Client: My target is the C2 domain of mouse synaptotagmin-like protein 1: SRGLLSLSLKYVPAGSEGGGQPQSGELHFWVKEAQSLVPLRPGSLDTYIQCSVLPDDSRASRQRTRVVRRSLSPVFNHTMVYDGFGPADLRQACAELSLWDHGALASRQLGGTRLSLGTGSSYGLQVPWM

The starting design is an 85-residue minibinder: DKYKEIYEVAKNSKYEVLKENAKAIKDFFKKPDSKEIVKLSIKILKAINKDEDEKKALDLSKEAAEKLIEEYPGEAVEFFLFVHI

Predicted structure:
Amino acid sequence: SRGLLSLSLKYVPAGSEGGGQPQSGELHFWVKEAQSLVPLRPGSLDTYIQCSVLPDDSRASRQRTRVVRRSLSPVFNHTMVYDGFGPADLRQACAELSLWDHGALASRQLGGTRLSLGTGSSYGLQVPWM
Amino acid sequence: DKYKEIYEVAKNSKYEVLKENAKAIKDFFKKPDSKEIVKLSIKILKAINKDEDEKKALDLSKEAAEKLIEEYPGEAVEFFLFVHI
């Protein structure tokens, strides 16, 4: 564990909005902030959070926050929205969240976690990032 | 008062993000007006505060989210998560 991430998960069921549009359900990830980040070596970090929701592992669904520079307690305040989720899909869904240190030539993953939203088999394997 | 316990567990956390948001966390878990959700919230916060229980905190958060979605079908449900990363 590299620190504690604060976020909000919101599920908006299809047809729950007042507009009457027959939309698929949506997952909203409000990635607010992280605190107490631990760098691999002394110094500060330029970090961002990346999120992917499985079973869609095409990388096209991958979203990320902006880079927050020189902070061990970054505030991202970024909302990621994924659609196509009915209640049954949520039982199988898994979100992979990862923390990256951004570099000019390459970014380096510092940590990650996996959030499963159900009791059935998820598409993801148990991830050793925790 | 179980709602007060939610506040106290968050306020006494080693994590500043929990301490700074202790009132908001209490108010969030008070909204469902469910004893089961309140009990889960206390377990979640205690597991977060004990780093060795990171998987437990995630599993309990998942259970709480499922219950909220099932109890309020057809309504948007929002749940704050505090995740070791």
């Amino acid at each position: 564990s590299r620190g504690l991430l604060s976020l909000s998960l919101k599920y908006v069921p299809a047809g729950s909005e007042g507009g009457g549009q027959p939309q698929s359900g949506e997952l909203h990830f409000w990635v607010k902030e992280a605190q107490s980040l631990v760098p691999l070596r002394p110094g500060s970090l330029d970090t961002y959070i990346q999120c992917s929701v499985l079973p869609d592992d095409s990388r096209a669904s991958r979203q990320r926050t902006r880079v927050v520079r020189r902070s061990l307690s970054p505030v991202f305040n970024h909302t990621m929205v994924y659609d196509g989720f009915g209640p049954a899909d949520l039982r199988q869904a898994c979100a992979e969240l990862s923390l990256w240190d951004h570099g000019a030539l390459a970014s380096r993953q510092l940590g990650g976690t996996r959030l499963s939203l159900g009791t059935g088999s998820s598409y993801g394997l148990q991830v050793p990032w925790m | 008062d179980k709602y007060k316990e939610i506040y106290e567990v968050a306020k006494n956390s080693k994590y500043e993000v929990l301490k700074e948001n202790a009132k908001a966390i209490k108010d969030f878990f008070k909204k469902p007006d469910s004893k089961e959700i309140v009990k889960l919230s206390i377990k979640i916060l205690k597991a977060i505060n004990k780093d060795e229980d990171e998987k437990k905190a995630l599993d309990l958060s998942k259970e709480a989210a499922e219950k909220l979605i099932e109890e309020y079908p057809g309504e948007a449900v929002e749940f704050f998560l505090f995740v070791h990363i």

Where does it sit?

Consultant: The binder's C-terminal strand lies along a target strand. Binder V77, F79, L81 and V83 form backbone hydrogen bonds with target Y11, L9, L7 and L5, respectively, while binder I85 nestles against target L5, L97 and L99. Binder helix 2 meets target K32 and Q35, and helix 4 reaches target S116 and G118. All structures and binding effects here are computed from a prediction model, with nothing measured.

Client: Round 1 mutates the binder with L60->A and E66->A. What happens?

Consultant: It ranks about level with the start, which stays the running best. Both positions are in helix 4, and position 60 has no steady target contact either way. Shortening binder E66 trades packing against target G118 for a glancing touch on target R91. The pose shifts and some contacts with target L4 and Q35 disappear, at no clear predicted cost.

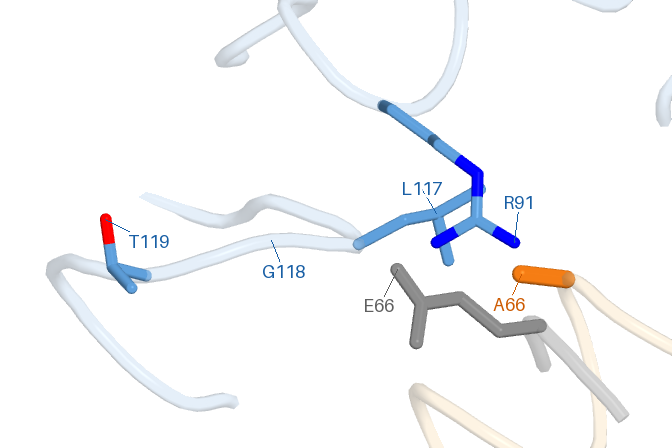
E66->A is shown near target R91, L117, G118 and T119, with the old side chain gray, the new one orange and target residues blue. Dashes in these pictures mark polar contacts in a single prediction; the discussion ignores those that don't recur across predictions.

Client: What about D59->L, L60->A and E63->K in round 2?

Consultant: The ranking is essentially unchanged, so none is kept. These helix 4 positions make no lasting target contact before or after. A like-charge pairing between binder E20 and target E33 goes away, without evident benefit.

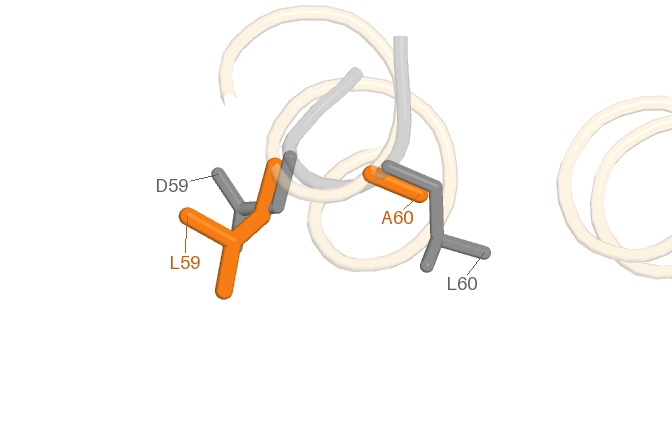
D59->L and L60->A are shown with the old binder laid onto the new pose and no target residue close enough to draw.

Client: Round 3 pairs D51->E with L60->A. How does that fare?

Consultant: It ranks higher and becomes the running best. Neither loop position 51 nor helix position 60 holds a target contact, so direct interactions don't explain it. The pose shifts: binder N21 gains a hydrogen bond to target Q35, and binder F80 settles against target S6 and L7. Meanwhile, binder Y15 leaves target L4 and binder V17 leaves target Q35. The benefit may come from this reseating.

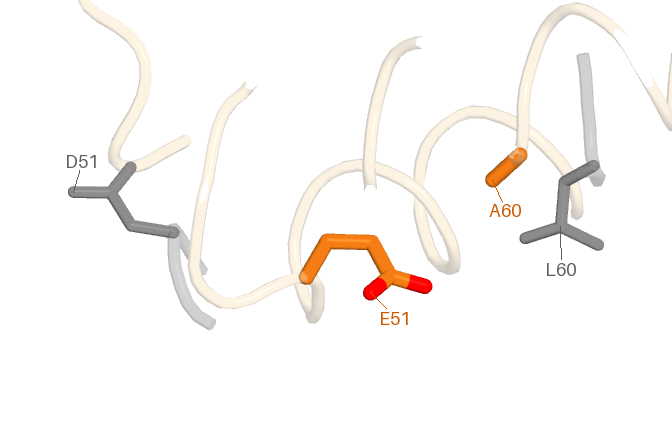
D51->E and L60->A appear with the old binder overlaid on the new pose, too far from the target for its residues to be drawn.

Client: And round 4, with L45->M and L81->K?

Consultant: That pair underperforms badly in silico and is dropped, with no reliable pose predicted. Binder L45, in helix 3, has no steady target contact in the running best. Binder L81, however, pairs with the backbone of target L7 and rests against target L7 and W129. Lysine could keep the backbone bonding, but would probably bury a charge among nonpolar groups.

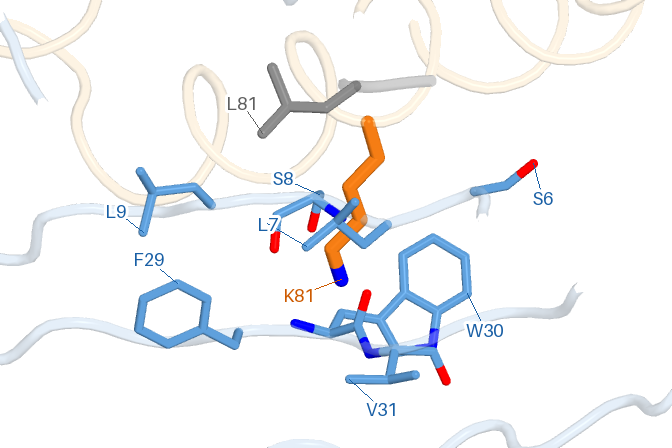
L81->K is shown with the variant laid onto the earlier pose, near target L7, L9, F29 and V31.

Client: Round 5 combines S61->A with L81->K. What is the result?

Consultant: It ranks far lower, again lacks a dependable pose, and is discarded. In the running best, binder S61 in helix 4 only grazes target P128. Lysine at binder position 81 is common to both setbacks, making it the likely cause, though it is never tested alone.

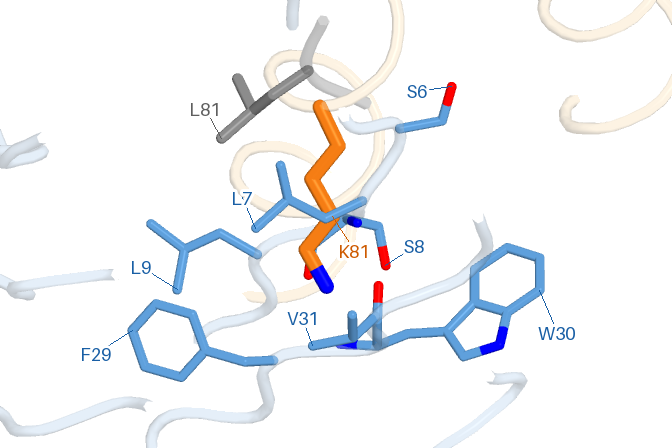
L81->K appears beside target S6 through L9 and F29 through V31, with the variant superimposed on the earlier pose.

Client: How do E66->Q and F82->L do in round 6?

Consultant: They are predicted to impair binding and aren't kept. Binder F82 lies against target L4 and S6, whereas the smaller leucine retains only S6. Glutamine at binder position 66 loses target G118 and just brushes L117. In the shifted pose, binder V83 exchanges target T113 and L115 for L5, and binder F28 reaches target W30. Lost aromatic coverage may matter, but the mutations aren't separated.

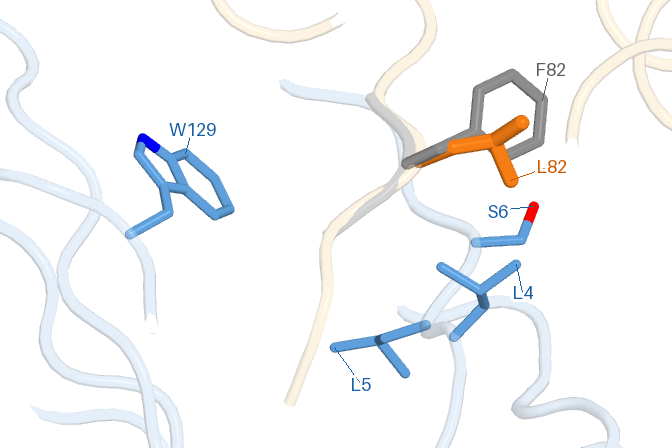
F82->L is shown with target L4, L5, S6 and W129.

Client: Round 7 brings F29->L and F80->K. Where does it rank?

Consultant: Far lower, so the running best stands. Binder F29, in helix 2, makes no steady target contact, while binder F80 covers target S6 and L7. The variant can't be placed with confidence. Lysine may be a poor substitute for that flat ring, and the helix mutation could disturb the binder's own fold.

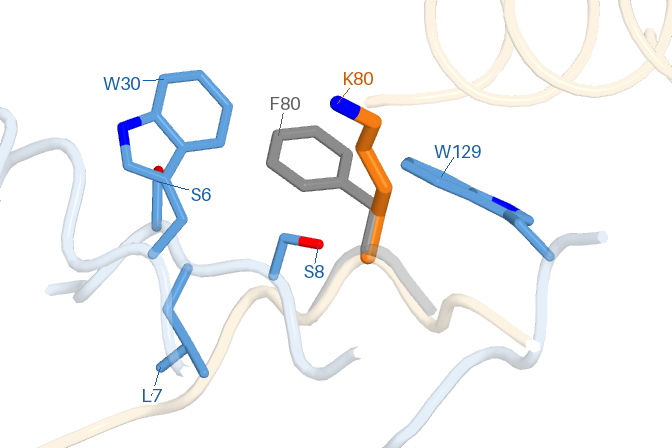
F80->K is shown with target S6, L7, S8, W30 and W129.

Client: What do E66->A and V77->L do in round 8?

Consultant: They outperform the running best in silico, and both carry forward. Binder position 66 gives up its contact with target G118, position 77 keeps its backbone bond to target Y11, and the pose shifts. Round 1 included E66->A without a gain, which hints at the leucine, but the background differs and no new contact explains the result.

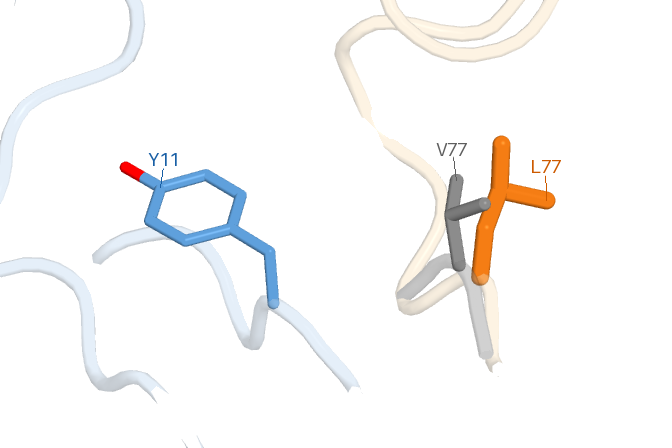
V77->L is shown beside target Y11.

Client: Round 9 has L45->N, E54->D and F80->L. What is predicted?

Consultant: Severely impaired binding is predicted, with no trustworthy pose, and all are dropped. Beforehand, binder E54 in helix 4 only skims target Q126, and binder L45 has no steady target partner. Removing the binder's F80 ring from target S6 and L7 is again a suspect, although polar asparagine could also destabilize helix 3.

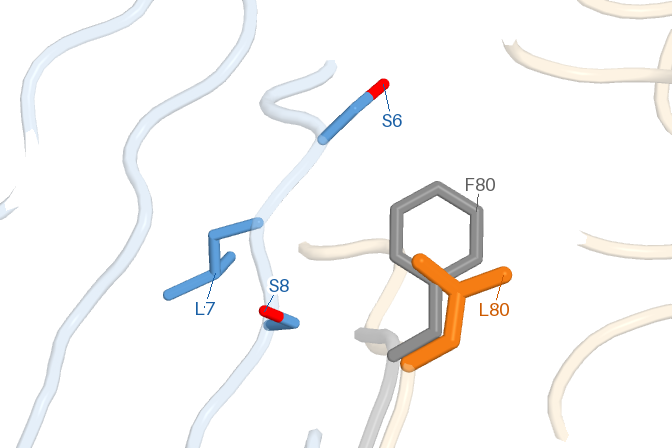
F80->L is shown with target S6, L7 and S8.

Client: And F79->Y with F82->H in round 10?

Consultant: This variant ranks far lower and is set aside, without a convincing pose. In the running best, binder F79 pairs with target L9 and leans on target M130. Binder F82 contacts target L4, S6 and P128 and makes a backbone bond to target Q126. Both replacements keep a ring but add polar atoms, which may lack hydrogen-bond partners here.

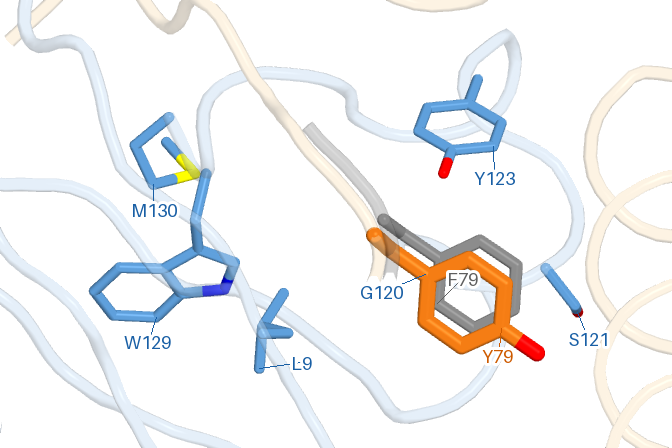
F79->Y is shown with target L9, Y123, W129 and M130 among its neighbours.

Client: Round 11 introduces K62->Y and P73->S. How does it compare?

Consultant: It is predicted to improve binding and becomes the running best. Binder K62, in helix 4, only grazes target S121, Y123 and W129. In the shifted pose, tyrosine packs against target L9, L115 and S116 and hydrogen-bonds to the S116 backbone. A ring tipped with a hydroxyl plausibly suits that mix of leucines and exposed backbone. Binder loop position 73 also moves from brushing target P13 to resting on target Y11, and binder K67 gains target W129, so the credit belongs to the pair of mutations.

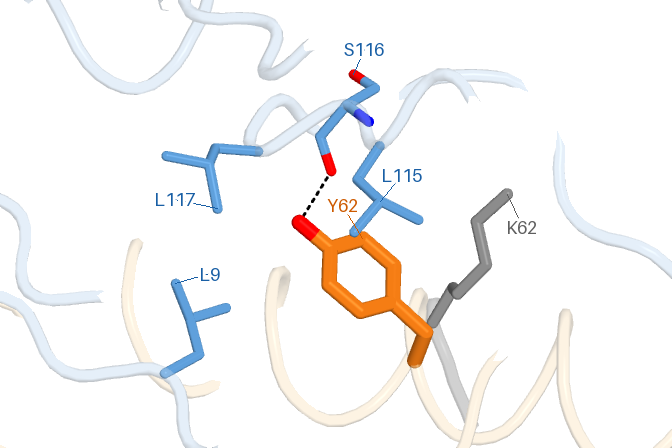
K62->Y is shown with target L9, L115, S116 and L117, the old binder laid onto the new pose.

Client: What comes of E70->A, S73->A and A76->T in round 12?

Consultant: Together they rank higher, and all carry forward. Binder position 70, in helix 4, loses a salt bridge to target R91 and lightly touches target L90 and L117 instead. In the loop, binder A73 keeps target Y11 and adds P87, while binder T76 turns a faint contact with target K10 into packing. Binder K67 lets go of target W129. A closer loop fit may outweigh the lost charge pair.

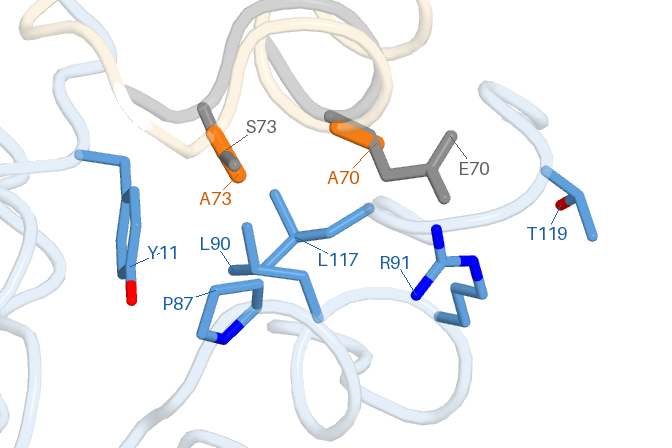
S73->A and E70->A are shown with target Y11, P87, L90, R91 and L117.

Client: How about round 13, E36->D and E63->K?

Consultant: It underperforms in silico and isn't kept. Binder position 36, in helix 3, has no steady target contact either way. Position 63 loses only faint contacts with target T119 and G120, and E63->K was also part of the neutral round 2. The contacts leave this decline unexplained.

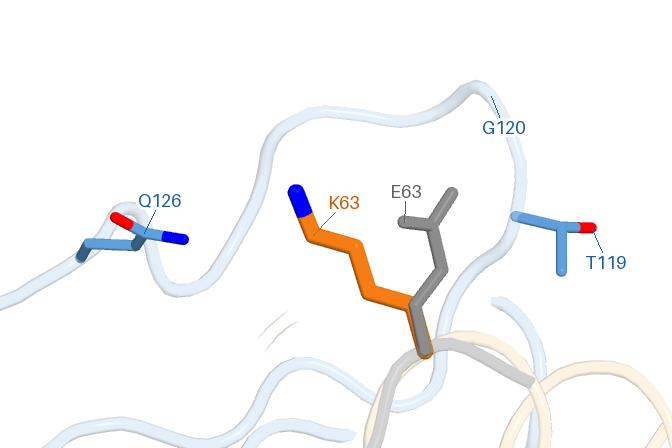
E63->K is shown with target T119, G120 and Q126.

Client: Round 14 makes F28->L and F80->Y. What follows?

Consultant: The design ranks far lower, and both are dropped. Binder F28, in helix 2, rests against target S8 and W30, but leucine scarcely reaches S8. Tyrosine at binder position 80 retains target S6, L7, W30 and K32 and even adds a hydrogen bond to K32, while binder N21 loses its bond to target Q35. Reduced packing on target W30 is a plausible cause, though the tyrosine can't be cleared.

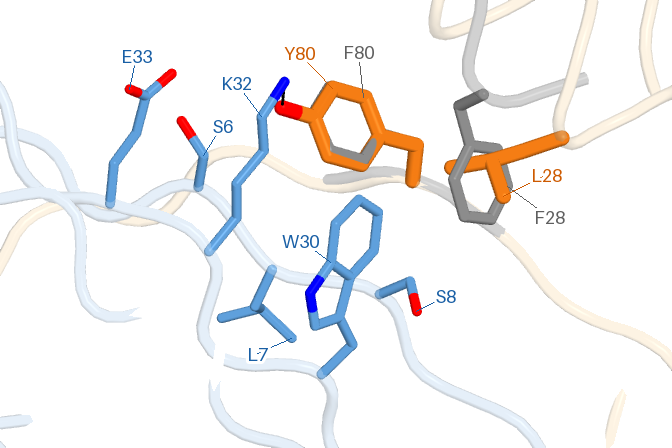
F80->Y and F28->L are shown with target S6, L7, S8, W30 and K32.

Client: What about I69->L, F82->L and V83->M in round 15?

Consultant: They underperform heavily in silico, yield no credible pose, and are discarded. In the running best, binder I69 in helix 4 meets target L9 and Y11, and binder F82 covers target L4 and S6. Binder V83 pairs with target L5 and fits against L5 and L7. Valine's compact, branched shape favors strands, and longer methionine may crowd the site, but any of these mutations could contribute.

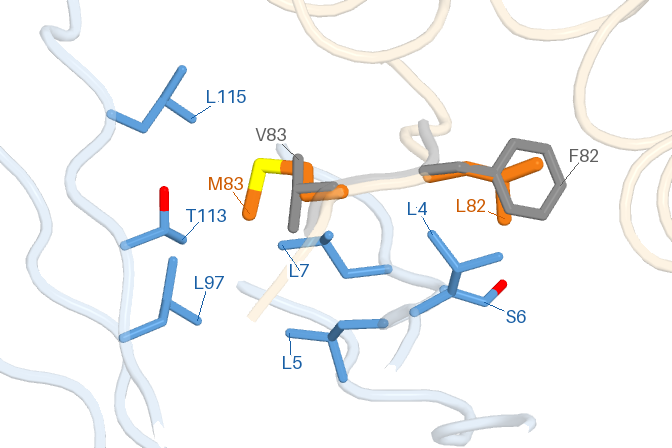
V83->M and F82->L are shown with target L4 through L7, L97, T113 and L115.

Client: Round 16 pairs F28->A with V83->I. How does it do?

Consultant: It is predicted to impair binding greatly, with no reliable pose, so neither is kept. Alanine removes the binder ring that lies against target S8 and W30, echoing round 14. Isoleucine preserves valine's branching but adds bulk beside target L5 and L7. A gap, crowding or both could be responsible.

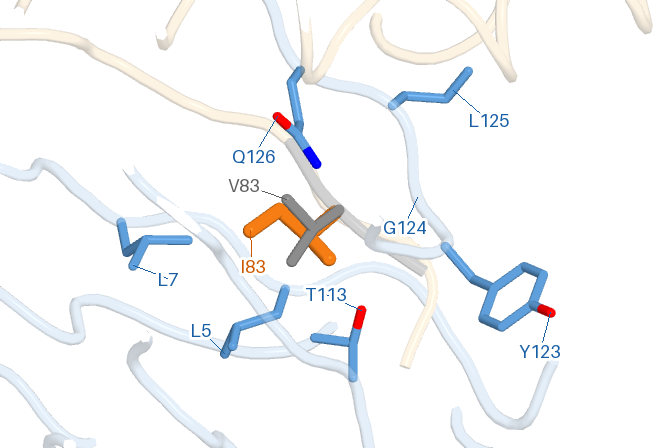
V83->I is shown with target L5, L7, T113 and Y123 through Q126.

Client: Which design is best overall?

Consultant: The one from round 12, which ranks far higher than the start. Its net mutations are D51->E, L60->A, K62->Y, E66->A, E70->A, P73->A, A76->T and V77->L, and its interface is confidently predicted.

Its sequence is: DKYKEIYEVAKNSKYEVLKENAKAIKDFFKKPDSKEIVKLSIKILKAINKEEDEKKALDASYEAAAKLIAEYAGETLEFFLFVHI

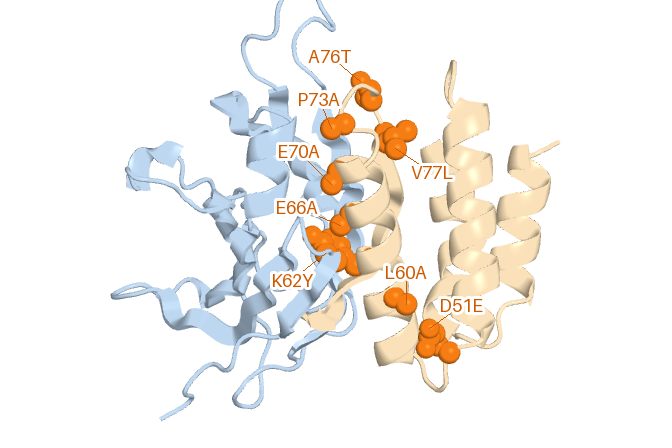
The whole final complex is shown with the target pale blue, the binder pale orange and side chains that differ from the start as orange spheres.

Client: So what does this target want from a binder?

Consultant: The predictions favor a strand paired with the target backbone from R2 to Y11. On the binder, that means phenylalanines at 79, 80 and 82, leucine at 81, compact valine at 83, and I85 tucked against the target's leucines. Binder F28 adds aromatic packing on target W30, while binder E78 and N21 hydrogen-bond to target S8 and Q35, respectively.

The predicted gains come around that core, in designs with binder Y62 against target L115 and S116, alanines at binder 66, 70 and 73, binder T76 on target K10, and binder L77 paired with target Y11. The predictions argue against putting lysine in the middle of the strand, shrinking the interface phenylalanines or making them more polar, and enlarging binder V83. Because the mutations come in groups, each single-position preference remains an inference.